How does a small protein hold on to a surface where greasy side chains sit among acidic groups and exposed backbone? It must cover the nonpolar patches without stranding polar atoms that give up their water. Here that surface belongs to a SET domain-containing protein-lysine N-methyltransferase from Spirochaetia, and the design is a 93-residue minibinder.

Target sequence: MLLVKTYIERSAIHGMGLFSGEFISEGTVVWKLMPGLDLIVPESSLGQLPLVVRDYVDRYGYLNEASKGYVLCGDDARFFNHSDFPNTVSLNHEMSVAVRDIEKGEELTCNYYEFDRTAANHFSREQAVELRNGSCKQVAVPSAILGDTNPEDRRAG

Starting binder: SEIIEKLQELLKDSKNLEVREEEGWIVLIAAKSATKEEVVEDFKKILKVIVENGITSIKVAIIGKNAPKLALEFYKLAKKSGIKSLDMAIKEN

Co-folded model of the target and the binder:
Amino acid sequence: MLLVKTYIERSAIHGMGLFSGEFISEGTVVWKLMPGLDLIVPESSLGQLPLVVRDYVDRYGYLNEASKGYVLCGDDARFFNHSDFPNTVSLNHEMSVAVRDIEKGEELTCNYYEFDRTAANHFSREQAVELRNGSCKQVAVPSAILGDTNPEDRRAG
Amino acid sequence: SEIIEKLQELLKDSKNLEVREEEGWIVLIAAKSATKEEVVEDFKKILKVIVENGITSIKVAIIGKNAPKLALEFYKLAKKSGIKSLDMAIKEN
């Protein structure tokens, strides 16, 4: 889910784009995975989908290796366009931050190939596409890191 | 592991950052009293040792107050230091 004010407008990059509705300082969390608001499509379910639906998941979804599923954003975050020089970075599959100050009215962009496979950074689009098509690595997140998301520590709402 | 022991020795006198290992992850725990600048200096030391030991692929967990901002700083430093693959986990206290 987006954590900053945004709007949808025509993009100079591609089609419709996601634009900042406010000033965003460097290091601000602009997006965070929210289970129950964002959809997680189990990887095992993809083979059962009609081709058109699977193409939608492949276009707008990304693999979250901790959940073994494709994340579909529940809001306008699906309109993030790609840039090789983005103003946001996915630090992992669950959080994105502003890499610099972002002015109101700037298009929010990310590098699709840095977050779509793993938390690993791929500095070549060709290499990232090859990895996406070849394999998706599953990465176990340590239990101590997940402590705040532990079911016994979770709160309703 | 051998690299974790080197990092723990490197930071044995640091009051700003603790180093642990968990399931192949380098776990970096920032002290609540540490400033961003103090933690970033320890990040530079860690990355220097990692790269000097020929390691270019790492899994790093950042735990602490303002962990997302610390993780952004670590990401920027790692990218400049010759790390080729970086997996991150982030936990804000």
């Amino acid at each position: 889910m987006l954590l900053v004010k945004t709007y949808i407008e025509r993009s100079a990059i591609h089609g419709m784009g996601l634009f900042s509705g406010e000033f965003i300082s460097e290091g601000t969390v602009v997006w965070k995975l929210m289970p129950g608001l964002d959809l997680i499509v189990p990887e095992s379910s993809l083979g059962q989908l009609p081709l058109v639906v699977r193409d939608y998941v492949d276009r707008y979804g990304y693999l979250n290796e901790a959940s073994k599923g494709y994340v579909l954003c529940g809001d306008d975050a699906r309109f993030f366009n790609h840039s090789d020089f983005p103003n946001t970075v996915s630090l992992n599959h669950e959080m994105s931050v502003a890499v610099r100050d972002i002015e109101k009215g700037e298009e929010l962009t990310c590098n699709y190939y840095e977050f779509d496979r793993t938390a690993a950074n791929h500095f070549s689009r060709e290499q990232a596409v090859e990895l996406r098509n070849g394999s998706c690595k599953q990465v176990a997140v340590p239990s101590a890191i997940l402590g705040d998301t532990n079911p016994e520590d979770r709160r309703a709402g | 592991s051998e690299i974790i022991e080197k990092l723990q020795e490197l930071l044995k006198d640091s009051k700003n950052l603790e180093v642990r290992e968990e399931e192949g992850w380098i776990v970096l725990i920032a002290a609540k009293s540490a400033t961003k600048e103090e933690v970033v200096e320890d990040f530079k030391k860690i990355l220097k040792v990692i790269v000097e030991n020929g390691i270019t692929s790492i899994k790093v967990a950042i735990i602490g107050k303002n962990a997302p901002k610390l993780a952004l700083e670590f990401y920027k430093l790692a990218k400049k230091s010759g790390i080729k693959s970086l997996d991150m986990a982030i936990k804000e206290n």

All structures and binding outcomes here are computed, not measured. Each step mutates the reference, meaning the best binder so far, and is compared with it.

Is Y75S a neutral change as far as binding goes?

Prediction: No, it is highly detrimental. Tyr75, in the binder's third helix, rests against target Val89 and Leu91 and hydrogen-bonds to Glu114. The variant yields no reliable complex, probably because serine is too short for either job.

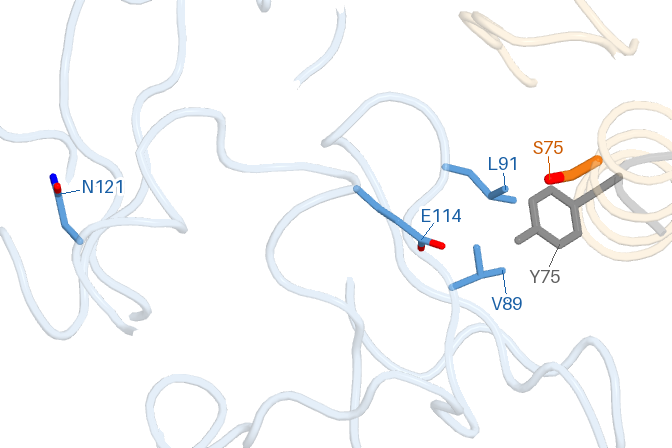
Y75S near target Val89, Leu91 and Glu114, with the old side chain gray, the new one orange and target residues blue. The close-ups each come from a single predicted structure, whose polar contacts are dashed; only those that persist from model to model count as bonds in the text.

What does S14T/D87V mean for target engagement?

Prediction: Probably stronger engagement, and this becomes the reference. Binder loop position 14 stays off the interface, while Val87, in the fourth strand, meets target Glu114 and Cys136 where aspartate had no lasting contact. The binder shifts, loosening its Pro68 and Lys69 but bringing Tyr75 against target Pro86 and Val99. Removing an acid near target Glu114 may help, though the mutations are not separated here.

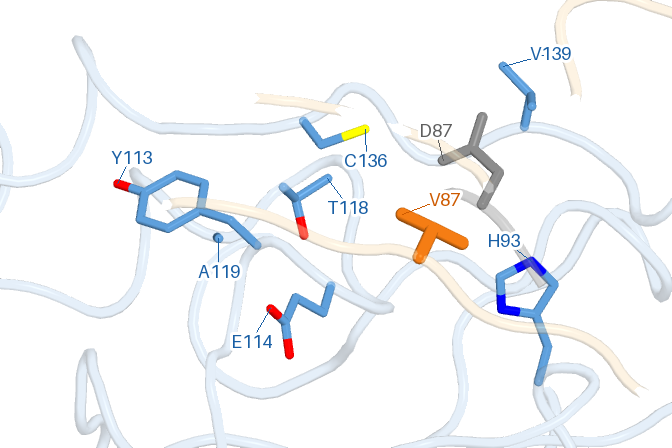
D87V near target His93, Glu114 and Cys136.

Does L86E/I90S show enhanced affinity over the reference?

Prediction: No, greatly diminished. In the reference, these fourth-strand residues hydrogen-bond through their backbones to target Glu114 and Asn92 respectively, and Ile90 touches target Leu91. No dependable binding mode remains, perhaps because polar replacements unsettle the strand.

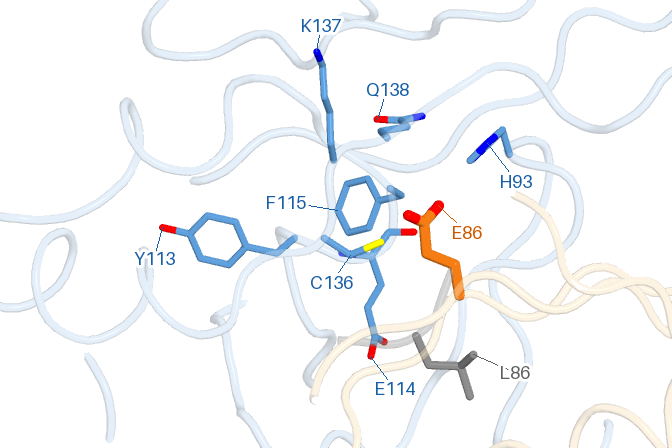
L86E near target Tyr113 and Glu114, overlaid on the reference pose.

How does K79E/L86F affect complex formation?

Prediction: It is strongly disfavoured. Third-helix Lys79 forms a salt bridge with target Glu114; glutamate keeps only the contact with target Phe85 and plausibly repels the acid. Binder Phe86 loses the backbone bond to Glu114, so either mutation could be responsible.

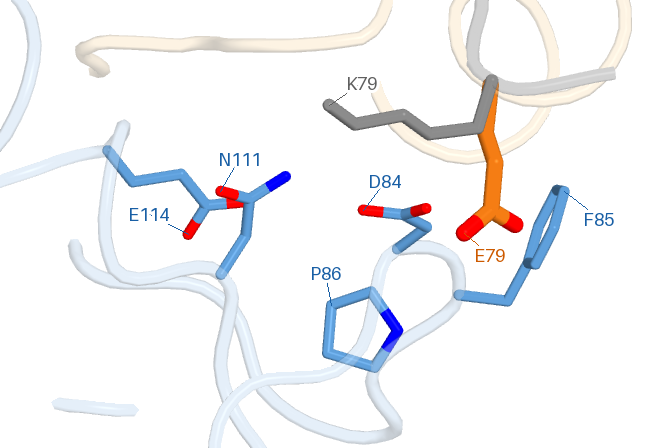
K79E near target Asp84, Phe85 and Glu114.

Is E73M/I90T neutral for binding?

Prediction: Yes, roughly neutral, so the reference stays. Met73 removes a third-helix charge near target Glu26 but makes no lasting contact. Thr90, branched like isoleucine, preserves both the packing against target Leu91 and the backbone bond to Asn92.

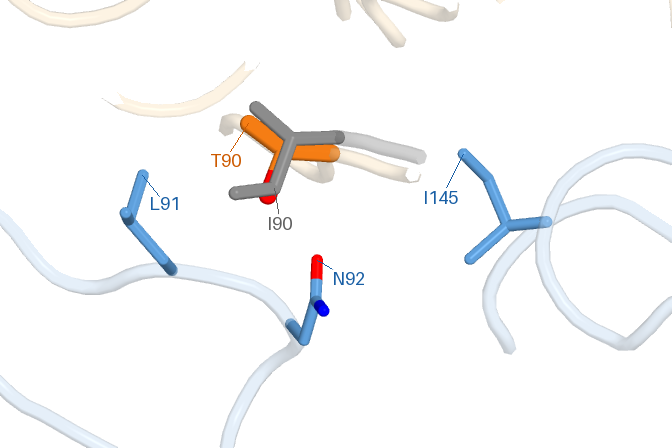
I90T near target Leu91, Asn92 and Ile145.

What is the consequence of E23D for target engagement?

Prediction: Probably stronger engagement, and the mutation is kept. Shortening this binder loop residue removes a glancing contact with target Ser143, and binder Glu22 loses its bond to the target's Ala144 backbone. The contacts do not explain the gain.

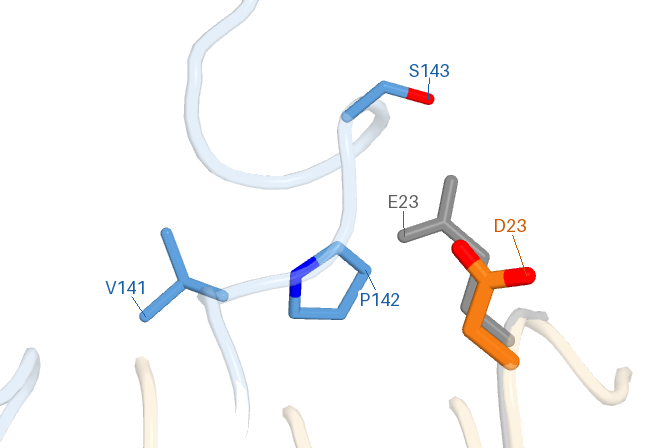
E23D near target Val141, Pro142 and Ser143.

Does I29G/V87D improve on the reference's affinity?

Prediction: No, it falls sharply. Second-strand position 29 has no stable target contact either way, while Asp87 leaves target Glu114 for Val139. The binder moves, gaining contacts at target Pro142 and Ile145, but its Tyr75 loses Pro86, Val99 and packing against Glu114.

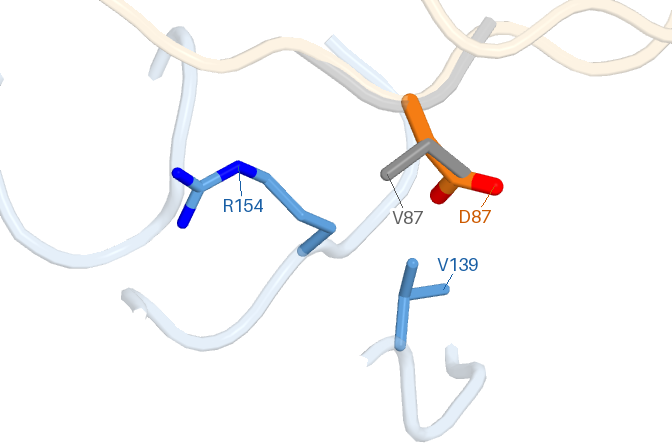
V87D near target Val139 and Arg154, with the old binder overlaid on the new pose.

What does S57N/Y75F do to complex formation?

Prediction: It is heavily disfavoured. In a shifted pose, third-strand Asn57 only grazes target Gly134. Binder Phe75 still touches target Val89 and Val99 but loses Pro86 and Glu114. The missing hydroxyl may matter, although Asn57 could contribute.

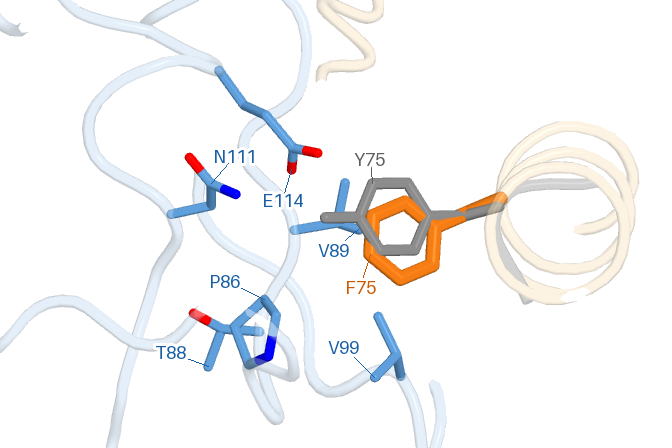
Y75F near target Val89, Val99 and Glu114.

Is V87D alone a neutral change?

Prediction: No, it is very detrimental. Binder Asp87 gains a hydrogen bond to target His93 but lies against Glu114, and binder Tyr75 and Ala89 lose target Pro86 and Asn92 respectively. Crowding two acids together probably costs more than the bond repays. This reversal supports Val87 as a source of the earlier gain.

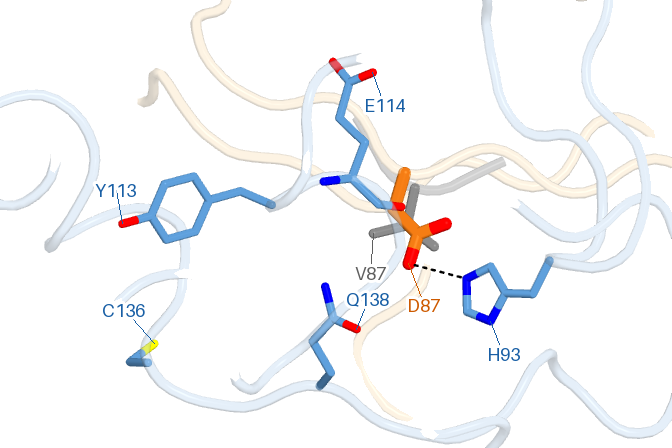
V87D near target His93, Glu114 and Cys136.

How does target engagement respond to I63L/V87M?

Prediction: Probably little change, and neither mutation is kept. Third-strand Leu63 reaches target Ile145, while Met87 spans target His93, Glu114 and Val139. Position 87 seems to accept a longer nonpolar side chain, but the added contacts bring no net benefit.

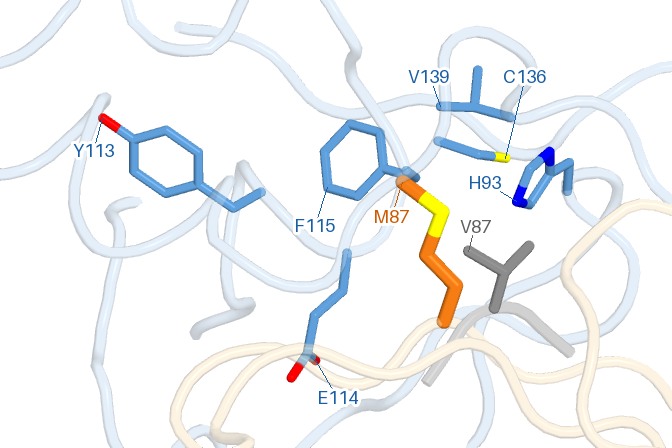
V87M near target His93, Glu114 and Val139.

Does D23I/Y75R have higher affinity than the reference?

Prediction: No, far lower, with no credible bound arrangement. Binder Asp23 has no steady contact to lose. Arg75 might in principle pair with target Glu114, but its flexible, charged chain probably cannot replace a ring against target Pro86, Val89 and Val99.

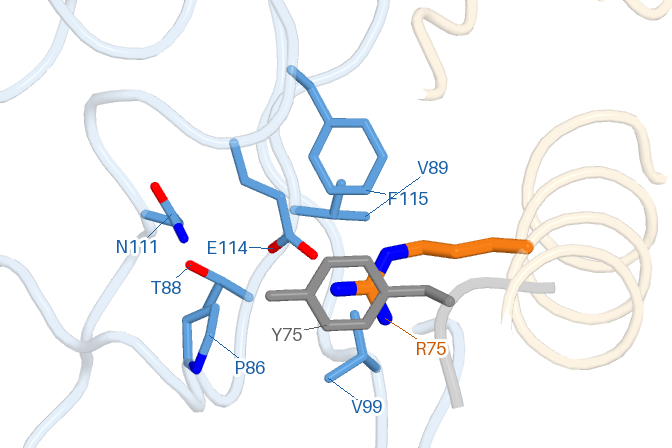
Y75R near target Pro86, Val89, Val99 and Glu114.

What is the outcome of Y75T/K76Y for complex formation?

Prediction: It is strongly disfavoured, and the model finds no convincing placement. Thr75 offers a hydroxyl without tyrosine's reach, and Tyr76 cannot form the salt bridge that binder Lys76 makes with target Glu26. Moving the ring one position along the helix does not appear to compensate.

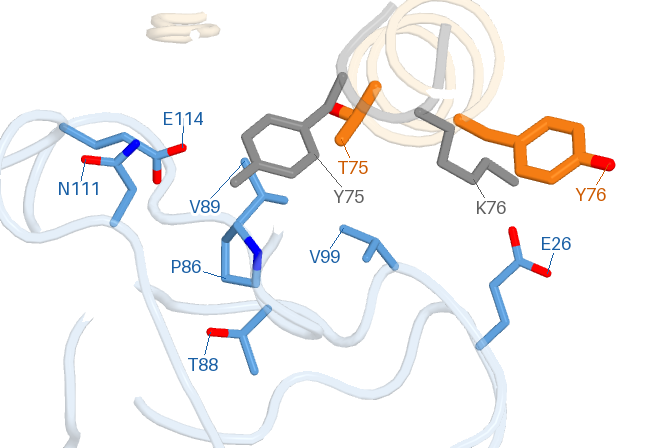
Y75T/K76Y near target Glu26, Val89 and Glu114.

Is S81A/M88Q neutral as far as binding goes?

Prediction: No, it is severely detrimental. Third-helix position 81 stays off the interface. Fourth-strand Met88 touches target Val89 and pairs backbone to backbone with Asn92, whereas Gln88 meets target Asn121, His122 and Phe123 in a different pose. Losing that strand pairing may explain the drop.

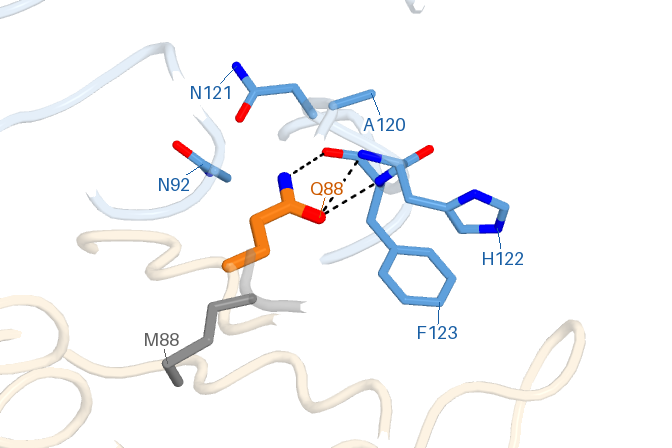
M88Q near target Asn92, Asn121 and Phe123, with the old binder overlaid on the new pose.

What follows for target engagement from I29G alone?

Prediction: Probably weaker engagement, though the loss is smaller than with I29G/V87D. Neither side chain holds the target, so contacts offer no explanation. Glycine may loosen the binder's own sheet.

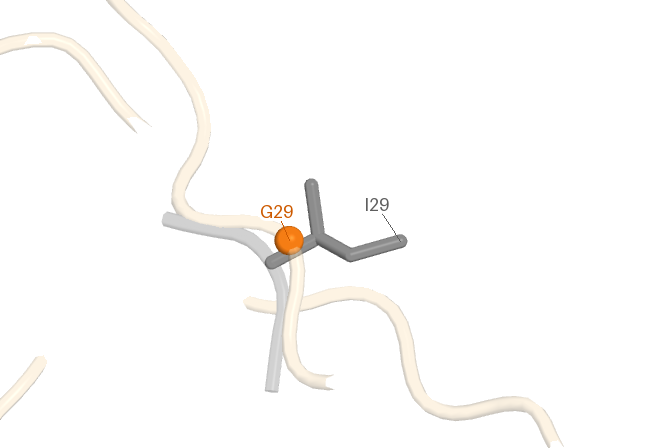
I29G, with no target residue close enough to draw.

Does A31P/K59P show enhanced affinity?

Prediction: Yes, enhanced, making it the new reference. Loop residue Pro31 stays clear of the target, and third-strand Pro59 just brushes target Cys136. Binder Glu22 regains its bond to the target's Ala144 backbone, and Trp25 adds packing against Ala140. Proline's rigidity may help position these residues, but neither mutation can be credited alone.

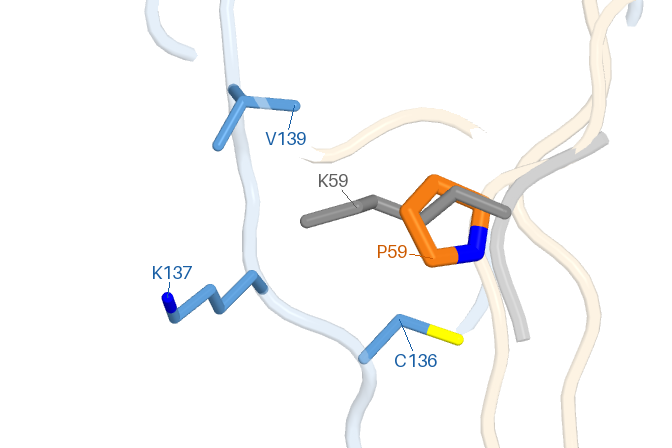
K59P near target Cys136, Lys137 and Val139.

How does complex formation fare with S85D/L86M?

Prediction: It is greatly disfavoured. Binder Ser85 touches target Glu114 and bonds to the Gly134 backbone, while Leu86 makes its backbone bond to Glu114. The pose shifts and both positions disengage, as does binder Ser57 from target Gly134 and Cys136. An added acid beside Glu114 is a plausible cause.

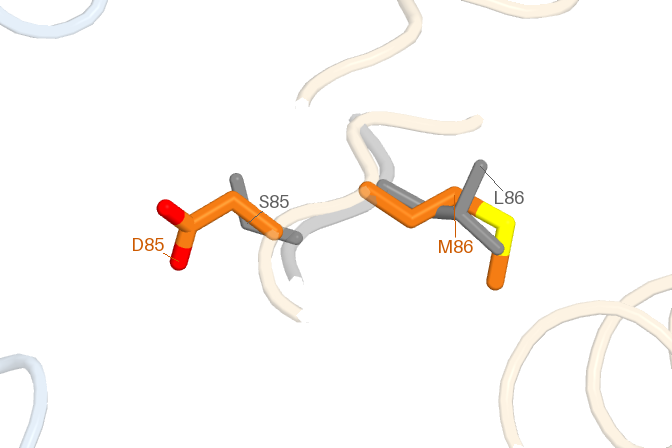
S85D/L86M, with the old binder overlaid on the new pose and no target residue close enough to draw.

Is Y75E/K91N a neutral change?

Prediction: No, it is highly detrimental, leaving no trustworthy complex. Binder Glu75 trades the ring for an acid where tyrosine bonds to target Glu114. Fourth-strand Lys91 bonds to the target's Ala144 backbone and lies against Ile145, which the shorter asparagine may not reach.

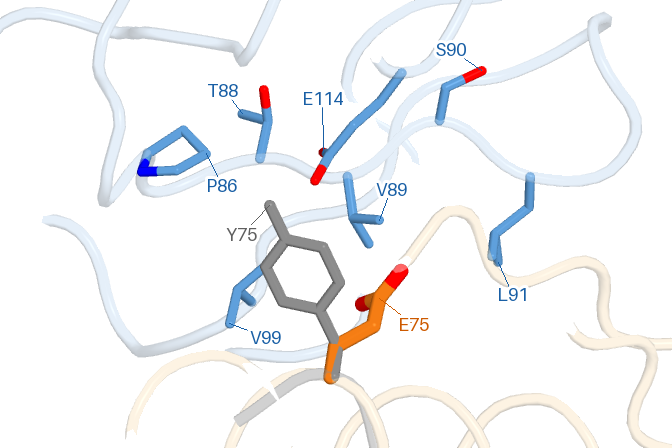
Y75E near target Val89, Val99 and Glu114, overlaid on the reference pose.

What is the consequence of K79Y/L86F for target engagement?

Prediction: Probably much weaker engagement. Binder Tyr79 touches target Phe85 but gives up the salt bridge to Glu114, and Phe86 again loses the backbone bond. Extra contacts from binder Ser57 to target Ser135 and Cys136 do not compensate. Both Lys79 variants carry L86F, so the lysine's own contribution remains uncertain.

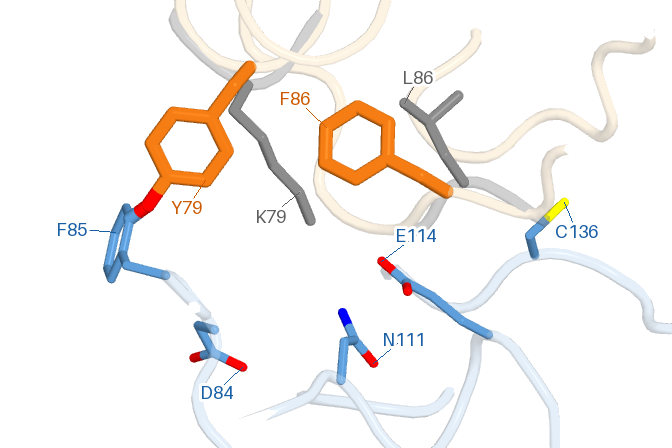
K79Y/L86F near target Phe85, Asn111 and Glu114.

The best design overall carries S14T/E23D/A31P/K59P/D87V. Its modelled interface is confident, and it is predicted to bind far better than the starting binder.

Final binder: SEIIEKLQELLKDTKNLEVREEDGWIVLIAPKSATKEEVVEDFKKILKVIVENGITSIPVAIIGKNAPKLALEFYKLAKKSGIKSLVMAIKEN

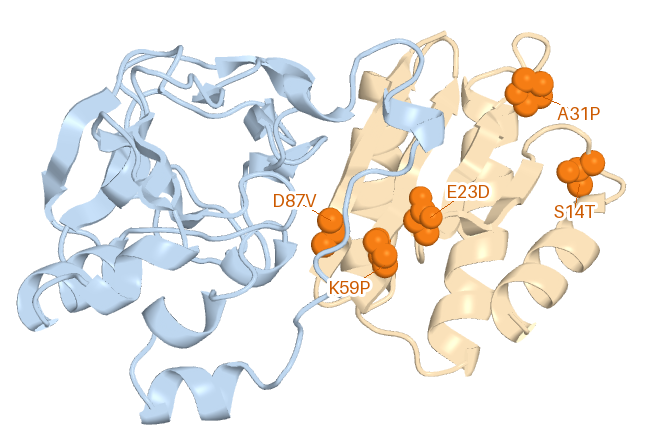
The final complex, with the target pale blue, the binder pale orange and side chains that differ from the start as orange spheres.

The predictions favour a binder organised around target Glu114. Binder Tyr75 supplies a hydroxyl to it and a ring to the neighbouring valines, and every variant replacing that tyrosine fares far worse, including one with no other mutation. Binder Lys79 offers a positive charge, Ser85 a small neutral side chain and Leu86 a backbone bond. Position 87 suits a nonpolar residue such as valine or methionine.

Further along that strand, the favoured design keeps Met88 and a branched residue at 90, with their backbones bonded to target Asn92. Binder Lys76 pairs with target Glu26, while Glu22, Trp25 and Lys91 hold the target's Val139 to Ile145 stretch through packing and bonds to its backbone. Asp23 and the proline pair are favoured despite little direct contact.

The predictions argue against aspartate at binder position 87, glycine at 29 and serine at 75. Less certainly, because the mutations come in pairs, they discourage other acids near target Glu114 and any replacement of binder Leu86.